Q: What is the target, and where is its site?

A: It is a pyridoxamine 5'-phosphate oxidase N-terminal domain-containing protein from Actinomycetes. The site spans helices, a strand and neighbouring loops. All structures here are modelled, so every binding effect is a prediction, not a measurement.

Q: The target sequence is: MDEFQARARFRDARVARLATADAQGRPHLVPVTFDLDGDTVAFAVDPKPKRTTDLRRLRNIAANDRVCLLVDHYDDDWTRLWWVRADGRARVAGDGADRERALGRLAERYPQYRDRPPRGPVVLIAVESWTGWSYEG

The starting antibody Fv, numbered sequentially along each chain, is: VH: QVQLVQSGAEVKKPGASVKVSCKAFGYTFTDFYMHWVRQAPGQGLEWVGWISPDSGKTNYAQKFQGRVTMTRDTSISTAYMELSRLRSDDTAVYYCARYPGPGDYKIIWGQGTMVTVSS VL: DIQMTQSPSSVSASVGDRVTIACRASESILILLNWYQQRPGKAPQLLIYAAEQLQSGVPSRFSGSGSGTDFTLTINSLQPEDFATYYCQQYLYSPLTFGGGTKLEIK

Computed backbone of the complex, before any changes:
Amino acid sequence: MDEFQARARFRDARVARLATADAQGRPHLVPVTFDLDGDTVAFAVDPKPKRTTDLRRLRNIAANDRVCLLVDHYDDDWTRLWWVRADGRARVAGDGADRERALGRLAERYPQYRDRPPRGPVVLIAVESWTGWSYEG
Amino acid sequence: QVQLVQSGAEVKKPGASVKVSCKAFGYTFTDFYMHWVRQAPGQGLEWVGWISPDSGKTNYAQKFQGRVTMTRDTSISTAYMELSRLRSDDTAVYYCARYPGPGDYKIIWGQGTMVTVSS
Amino acid sequence: DIQMTQSPSSVSASVGDRVTIACRASESILILLNWYQQRPGKAPQLLIYAAEQLQSGVPSRFSGSGSGTDFTLTINSLQPEDFATYYCQQYLYSPLTFGGGTKLEIK
């Protein structure tokens, strides 16, 4: 799978798995709905977290900006298996043009964000490398 | 090295305008928002607004809306803040500050520009 | 607008003391809080970002904690260079408001 194919499959995916780590390397893995704009992945964070795990990923990113996202496809016909991993650096963006652009694009992809625009920060991930694998090559 | 260099001190009369410049060195000017913060003598810090050097988009504190204009010239890596209809309580040091962006969490401050508004 | 309330407005302390400065936001700002140190006649300097992350080059005697609305800056074992004014600032919502400041003076 070349980089162009990897980007396209990643862009078309609806959910990614976000890996973060604290300063000591303790991993944390959660699903995110996201948008891909060029090499920038964005997702929104709830400003009123109901669980401490919502704050954990923000604290992890602040302490260690190295992140990884995985999208994959499972099929019982294993000739159709594939995955794409994006490796990059994350930051937490408060109010600003970057946040407004990301929220506008997320609203284009997810009707729930059009109905109730997110009020919290966004996480912006500058992707540094794309890795893809598929059974057929 | 990353550095912000501001224009020199200004003395203005009430009703005039002032335009402060902030020239950036040692980083990609369009990657980081430029903020403006002021401090009246003996007082605390007050956020004025930001400009995106990439898009030219701005956001101003309500207090300055209609009196402040932030611009930039990307060809010379310079941001500007203009404040019009000056009053004596606009007397302050005006700072530009490059806020954090991709891959760099440092805030870099200019040296400050004293603007004195007196009759 | 998010109101940022700092307390106390001034503290008198001795070298070697431990000092705690509080900052309260009028609504949740998650962890999007900066702490600054400003010495007289100088531009502010960032000490802590994201509530608890020390900026590079900042001594480990400084620490930050908190999330949501309540935040704390702690200085362990004060040094002579620590006598300055300290500001918090939230950066989640514009306007990116500062606290009123805490002046730390030598006793």
């Amino acid at each position: 799978m070349d980089e162009f194919q990897a980007r396209a499959r990643f862009r078309d995916a609806r959910v990614a798995r976000l890996a973060t780590a604290d300063a000591q390397g303790r991993p944390h893995l959660v699903p995110v709905t996201f948008d891909l704009d060029g090499d920038t992945v964005a997702f929104a964070v709830d400003p009123k977290p109901k669980r401490t795990t919502d704050l954990r990923r923000l604290r992890n990113i602040a302490a260690n900006d190295r992140v990884c996202l995985l999208v994959d496809h499972y099929d019982d016909d294993w000739t159709r298996l594939w995955w794409v991993r994006a490796d990059g650096r994350a930051r937490v963006a408060g109010d600003g043009a970057d946040r407004e652009r990301a929220l506008g694009r997320l609203a284009e992809r997810y009707p729930q964000y059009r109905d109730r625009p997110p009020r919290g920060p966004v996480v912006l991930i500058a992707v540094e490398s794309w890795t893809g694998w598929s059974y057929e090559g | 090295q990353v550095q912000l260099v501001q224009s020199g001190a200004e003395v203005k009369k009430p009703g005039a305008s002032v335009k402060v410049s902030c020239k950036a060195f040692g980083y990609t000017f369009t990657d980081f928002y430029m903020h403006w913060v002021r401090q009246a003598p003996g007082q605390g810090l007050e956020w004025v607004g930001w400009i995106s050097p990439d898009s030219g988009k701005t956001n101003y504190a309500q207090k300055f809306q209609g009196r402040v204009t932030m611009t930039r010239d990307t060809s010379i890596s310079t941001a500007y803040m203009e404040l019009s209809r000056l009053r004596s309580d606009d007397t302050a040091v005006y700072y530009c500050a490059r806020y954090p962006g991709p891959g760099d969490y440092k805030i870099i401050w200019g040296q400050g520009t004293m603007v004195t508004v007196s009759s | 607008d998010i109101q940022m309330t700092q307390s106390p407005s001034s503290v008198s302390a001795s070298v070697g003391d431990r000092v705690t400065i509080a900052c309260r936001a009028s609504e949740s700002i998650l962890i999007l809080l900066n702490w600054y140190q400003q010495r007289p006649g100088k531009a502010p300097q960032l000490l802590i970002y994201a509530a608890e992350q020390l900026q590079s080059g900042v001594p480990s005697r400084f620490s930050g904690s908190g999330s949501g609305t309540d935040f704390t800056l702690t200085i362990n074992s004060l040094q002579p260079e620590d006598f300055a004014t300290y500001y918090c600032q939230q950066y989640l919502y514009s306007p990116l408001t500062f606290g009123g400041g805490t002046k730390l003076e030598i006793k």

Light-chain Leu32 rests against target Val92 and Pro121. Is predicted binding preserved, improved, or reduced following Leu32Tyr?

A: Reduced. The variant has no reliable pose, so its contacts are unknown; the ring may be too bulky here.

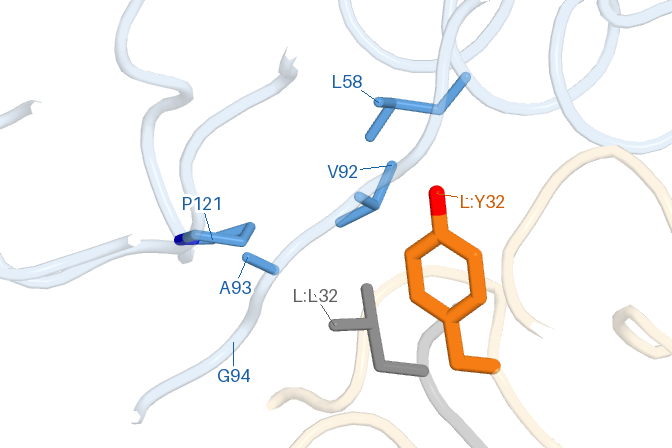
Light-chain Leu32Tyr, with the old side chain gray, the new one orange, and target Leu58, Val92, Ala93, Gly94 and Pro121 blue. Here and below, any dashes link polar atoms that lie close in one sampled model; the text goes by what most predictions agree on, which may be fewer bonds.

Q: Light-chain Leu96 makes no steady target contact. Is modelled binding diminished in the Leu96Arg variant?

A: No, it is greatly enhanced, and this becomes the current lead. Arginine lies against target Asp95, forming a salt bridge and a hydrogen bond to its backbone. That charge pairing probably outweighs the hydrogen bonds lost by light-chain Tyr93 and Ser94. Light-chain Glu27 also gains a salt bridge to target Arg119.

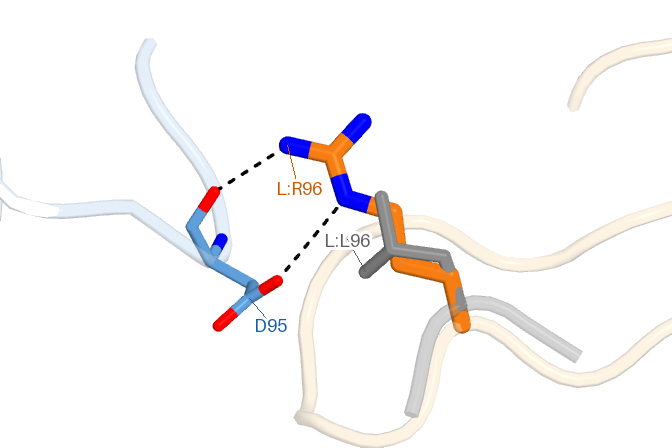
Light-chain Leu96Arg beside target Asp95.

Q: Heavy-chain Gly101 also lacks steady contact. What is the verdict on Gly101Asp: tighter, looser, or the same predicted binding?

A: Much looser. Aspartate finds no lasting partner, while heavy-chain Trp50 loses its packing with target Ala97 and heavy-chain Asn59 its hydrogen bond to target Asp95. The swap may disturb the loop in this setting.

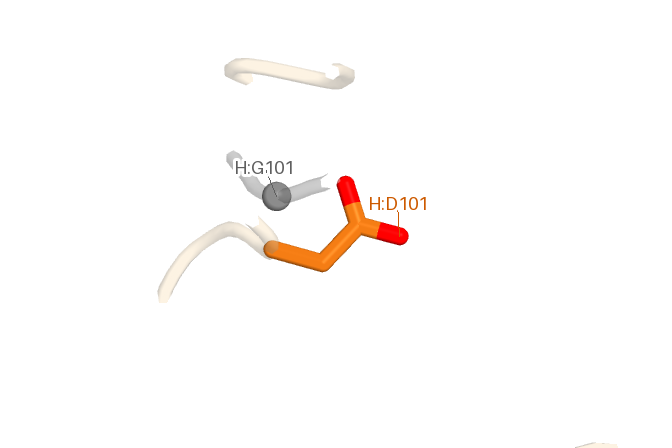
Heavy-chain Gly101Asp, with no target residue near enough to draw.

Q: Light-chain Ser94 now only grazes target Asp95. Would Ser94Asn leave predicted binding unaffected?

A: No, it would drop sharply. No dependable pose emerges, so contacts cannot explain why.

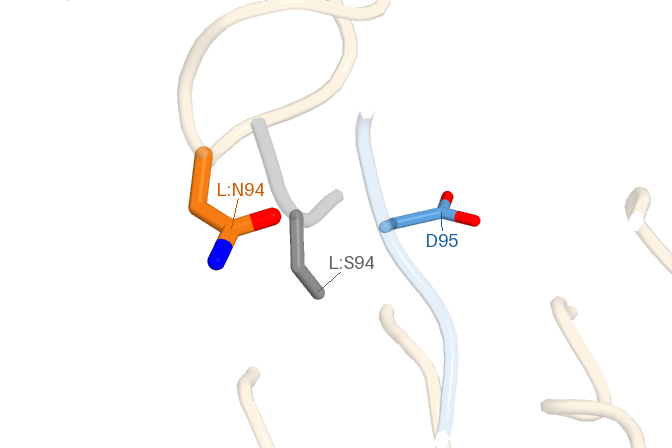
Light-chain Ser94Asn beside target Asp95.

Q: Light-chain Gln53 lies against target Ala62 and Ala63. Does Gln53Gly preserve, improve, or reduce computed binding?

A: It reduces it greatly, leaving the pose uncertain. Removing the side chain plausibly costs packing against that helix and makes the loop floppier.

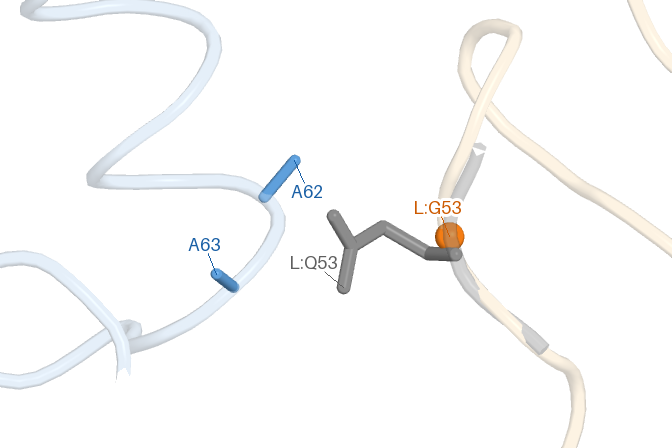
Light-chain Gln53Gly laid onto the earlier design's pose, with target Ala62 and Ala63.

Q: Heavy-chain Asn59 hydrogen-bonds to target Asp95. Is expected binding diminished with Asn59Ser?

A: No, it is about the same, and the current lead stays. The shorter serine only brushes that aspartate, suggesting this hydrogen bond is dispensable.

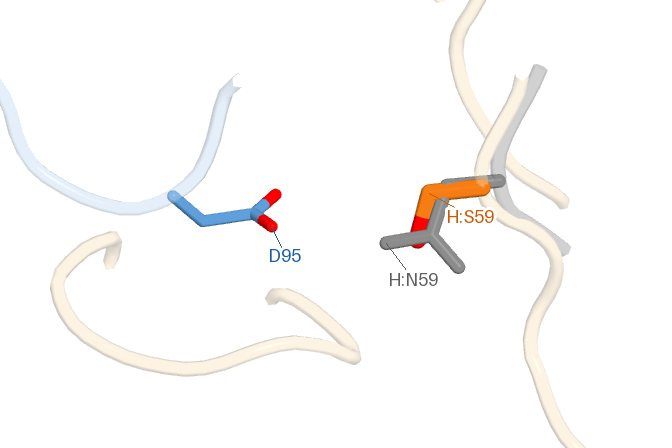
Heavy-chain Asn59Ser beside target Asp95.

Q: The next step combines light-chain Ile31Met, Ala50Met and Tyr93Lys. The isoleucine contacts target Leu58 and Arg59, the alanine grazes target Ala62, and the tyrosine skims target Pro47, Asp95 and Arg119. Is predicted binding tighter, looser, or the same?

A: Much looser. Light-chain Met31 keeps only target Arg59, light-chain Met50 meets target Leu58, Ala62 and Val92, and the lysine hardly reaches target Asp95. Light-chain Ser94 regains its hydrogen bond, but heavy-chain Asn59 loses its own, light-chain Glu27 loses its salt bridge, and light-chain Leu30 leaves target Pro49. Added bulk may shift the fit, though no single swap can be blamed.

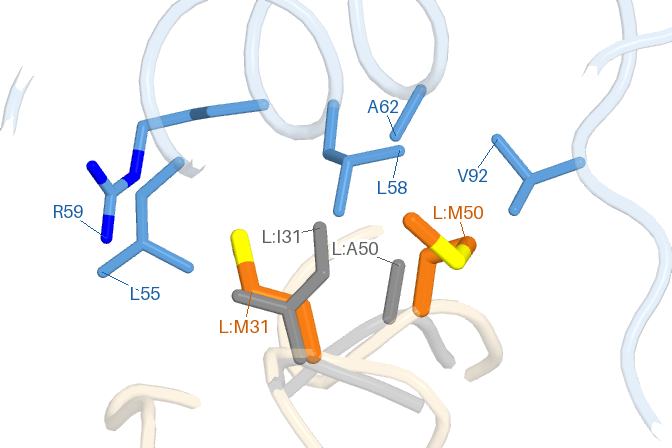
Light-chain Ile31Met and Ala50Met with target Leu55, Leu58, Arg59, Ala62 and Val92.

Q: Heavy-chain Trp50 hydrogen-bonds to target Asp95 and covers it through Ala97. Light-chain Ser28 bonds to the backbone of target Pro47, and light-chain Tyr91 pairs backbones with target Asp95. Would Trp50His, Ser28Phe and Tyr91Asn together leave modelled binding unaffected?

A: No, it would fall steeply, with no trustworthy pose. Losing the broad tryptophan ring might contribute, but the effects cannot be separated.

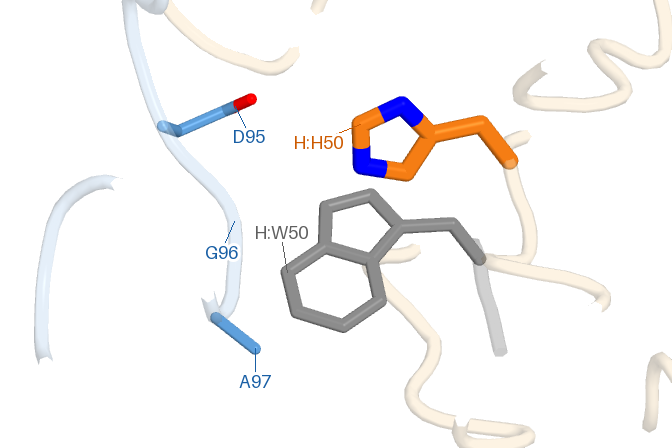
Heavy-chain Trp50His with target Asp95, Gly96 and Ala97.

Q: Besides that tryptophan, heavy-chain Lys57 skims target Ala97 and Glu100, while light-chain Arg96 grips target Asp95. Is predicted binding preserved, improved, or reduced following heavy-chain Trp50Arg and Lys57Asn plus light-chain Arg96Tyr?

A: Greatly reduced, and the pose is unresolved. Replacing both the tryptophan and the arginine around target Asp95 is a likely cause.

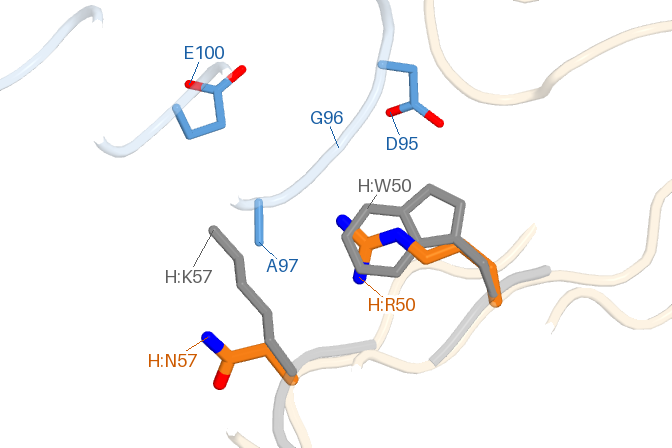
Heavy-chain Trp50Arg and Lys57Asn laid onto the earlier design's pose, with target Asp95, Gly96, Ala97 and Glu100.

Q: Heavy-chain Tyr33 covers target Gly96 and Ala97 and hydrogen-bonds to target Ala97 and Asp98. Heavy-chain Gly101 has no steady partner, and heavy-chain Tyr105 grazes target Asp65. Is computed binding diminished by combining Tyr33Asp, Gly101Asp and Tyr105Ile?

A: No, it is greatly enhanced, and all three join the current lead. Heavy-chain Asp33 keeps the bond to target Ala97's backbone, and the isoleucine makes no steady contact. Heavy-chain Asp101 now forms a salt bridge with target Arg91, sits against target Val92 and Ala93, and bonds to target Gly94's backbone, despite the like charge of target Asp98 nearby. Target Glu100 gains packing from heavy-chain Trp50 and a salt bridge from heavy-chain Lys57. Since Gly101Asp fares badly alone, removing one or both tyrosines may let it reach the strand.

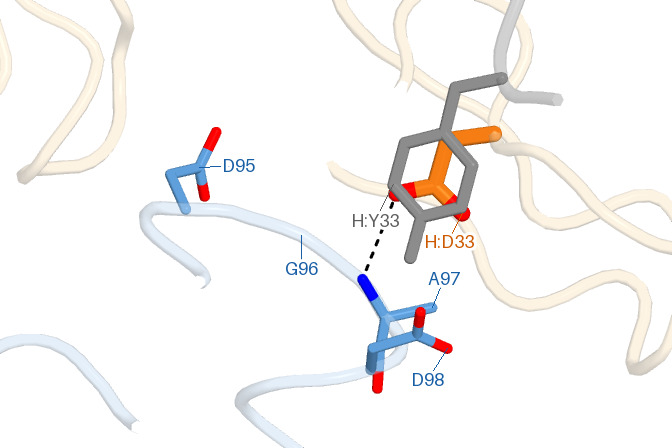
Heavy-chain Tyr33Asp with target Asp95, Gly96, Ala97 and Asp98.

Q: Light-chain Gln53 still touches target Ala62 and Ala63. What is the prediction for Gln53Tyr: tighter, looser, or the same?

A: Looser. Tyrosine keeps both contacts and bonds to target Arg59's backbone, but heavy-chain Asp101 loses its hold on target Val92, Ala93 and Gly94. The ring may nudge the antibody out of position.

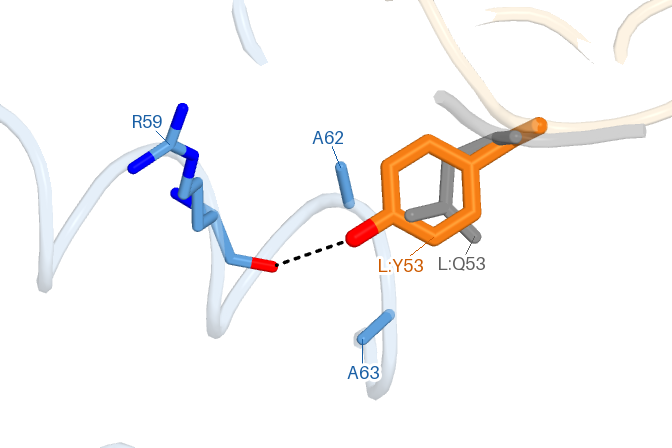
Light-chain Gln53Tyr with target Arg59, Ala62 and Ala63.

Q: Light-chain Leu30 nestles among target Pro47, Pro49, Leu55, Leu58 and Pro121. Light-chain Leu92 touches target Gly120 and Pro121 and pairs backbones with target Asp95. Would Leu30Asp and Leu92Met, plus heavy-chain Asp101Gly at the contact with target Arg91 through Gly94, leave expected binding unaffected?

A: No, it would drop. The new aspartate and glycine make only glancing contacts, and methionine keeps just target Pro121. Charge in a hydrophobic patch and the lost salt bridge could both contribute.

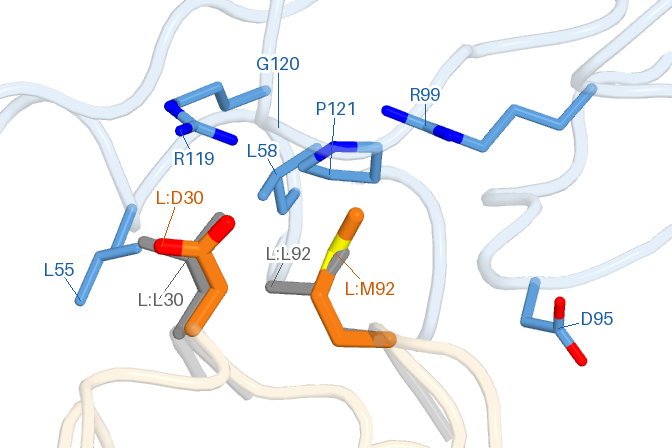
Light-chain Leu30Asp and Leu92Met with target residues including Leu55, Leu58, Asp95 and Pro121.

Q: Light-chain Leu32 still meets target Val92 and Pro121. Is modelled binding preserved, improved, or reduced following Leu32Met?

A: Reduced. Methionine keeps only the valine, and heavy-chain Trp50, heavy-chain Asp101 and light-chain Tyr91 lose hydrogen bonds to the target. Leucine's branched shape probably seats this region better.

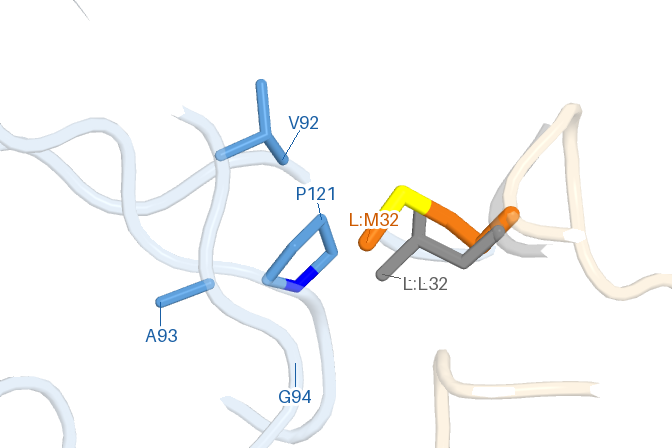
Light-chain Leu32Met with target Val92, Ala93, Gly94 and Pro121.

Q: Light-chain Leu30 occupies that patch of target prolines and leucines. Is predicted binding diminished with Leu30Phe?

A: No, it is roughly unchanged, so the current lead stays. Phenylalanine trades target Pro47 and Pro49 for Val45 and Gly120 while keeping the rest, suggesting room for another hydrophobic shape.

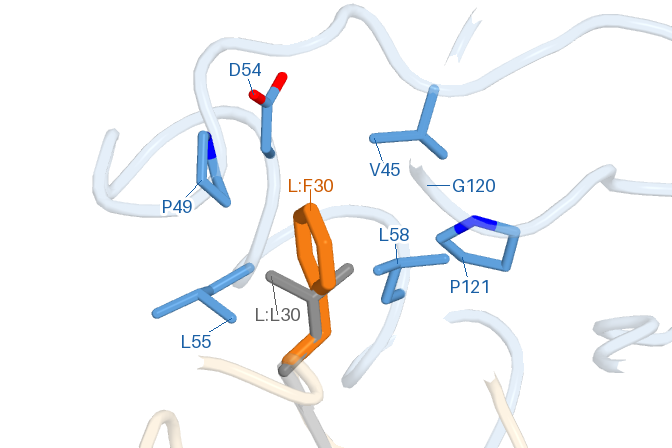
Light-chain Leu30Phe with target residues including Val45, Leu55, Leu58, Gly120 and Pro121.

Q: Which design is best overall?

A: The one carrying light-chain Leu96Arg and heavy-chain Tyr33Asp, Gly101Asp and Tyr105Ile. It is predicted to bind far better than the start, with a confidently modelled interface. Its sequence is: VH: QVQLVQSGAEVKKPGASVKVSCKAFGYTFTDFDMHWVRQAPGQGLEWVGWISPDSGKTNYAQKFQGRVTMTRDTSISTAYMELSRLRSDDTAVYYCARYPDPGDIKIIWGQGTMVTVSS VL: DIQMTQSPSSVSASVGDRVTIACRASESILILLNWYQQRPGKAPQLLIYAAEQLQSGVPSRFSGSGSGTDFTLTINSLQPEDFATYYCQQYLYSPRTFGGGTKLEIK

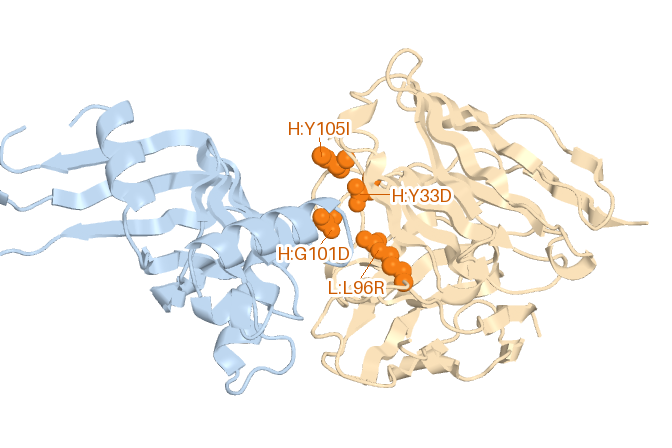
The final complex, with the target pale blue, the binder pale orange and the changed side chains as orange spheres.

Q: What does this target want from a binder?

A: The predictions favor surrounding the loop at target Asp95, with a positive side chain at light-chain 96, backbone hydrogen bonds from light-chain 91 and 92, and probably the broad ring of heavy-chain Trp50. Heavy-chain 59 accepts asparagine or serine.

They also favor pairing target Glu100 with heavy-chain Lys57 and target Arg91 with heavy-chain Asp101, though that aspartate succeeds only alongside the swaps at heavy-chain 33 and 105. For packing, the light chain is best served by leucine or phenylalanine at 30, leucine at 32 and glutamine at 53.

On the light chain, they argue against tyrosine or methionine at 32, glycine or tyrosine at 53, asparagine at 94, and probably negative charge at 30. A new local contact seems a poor trade when it unseats others across the interface.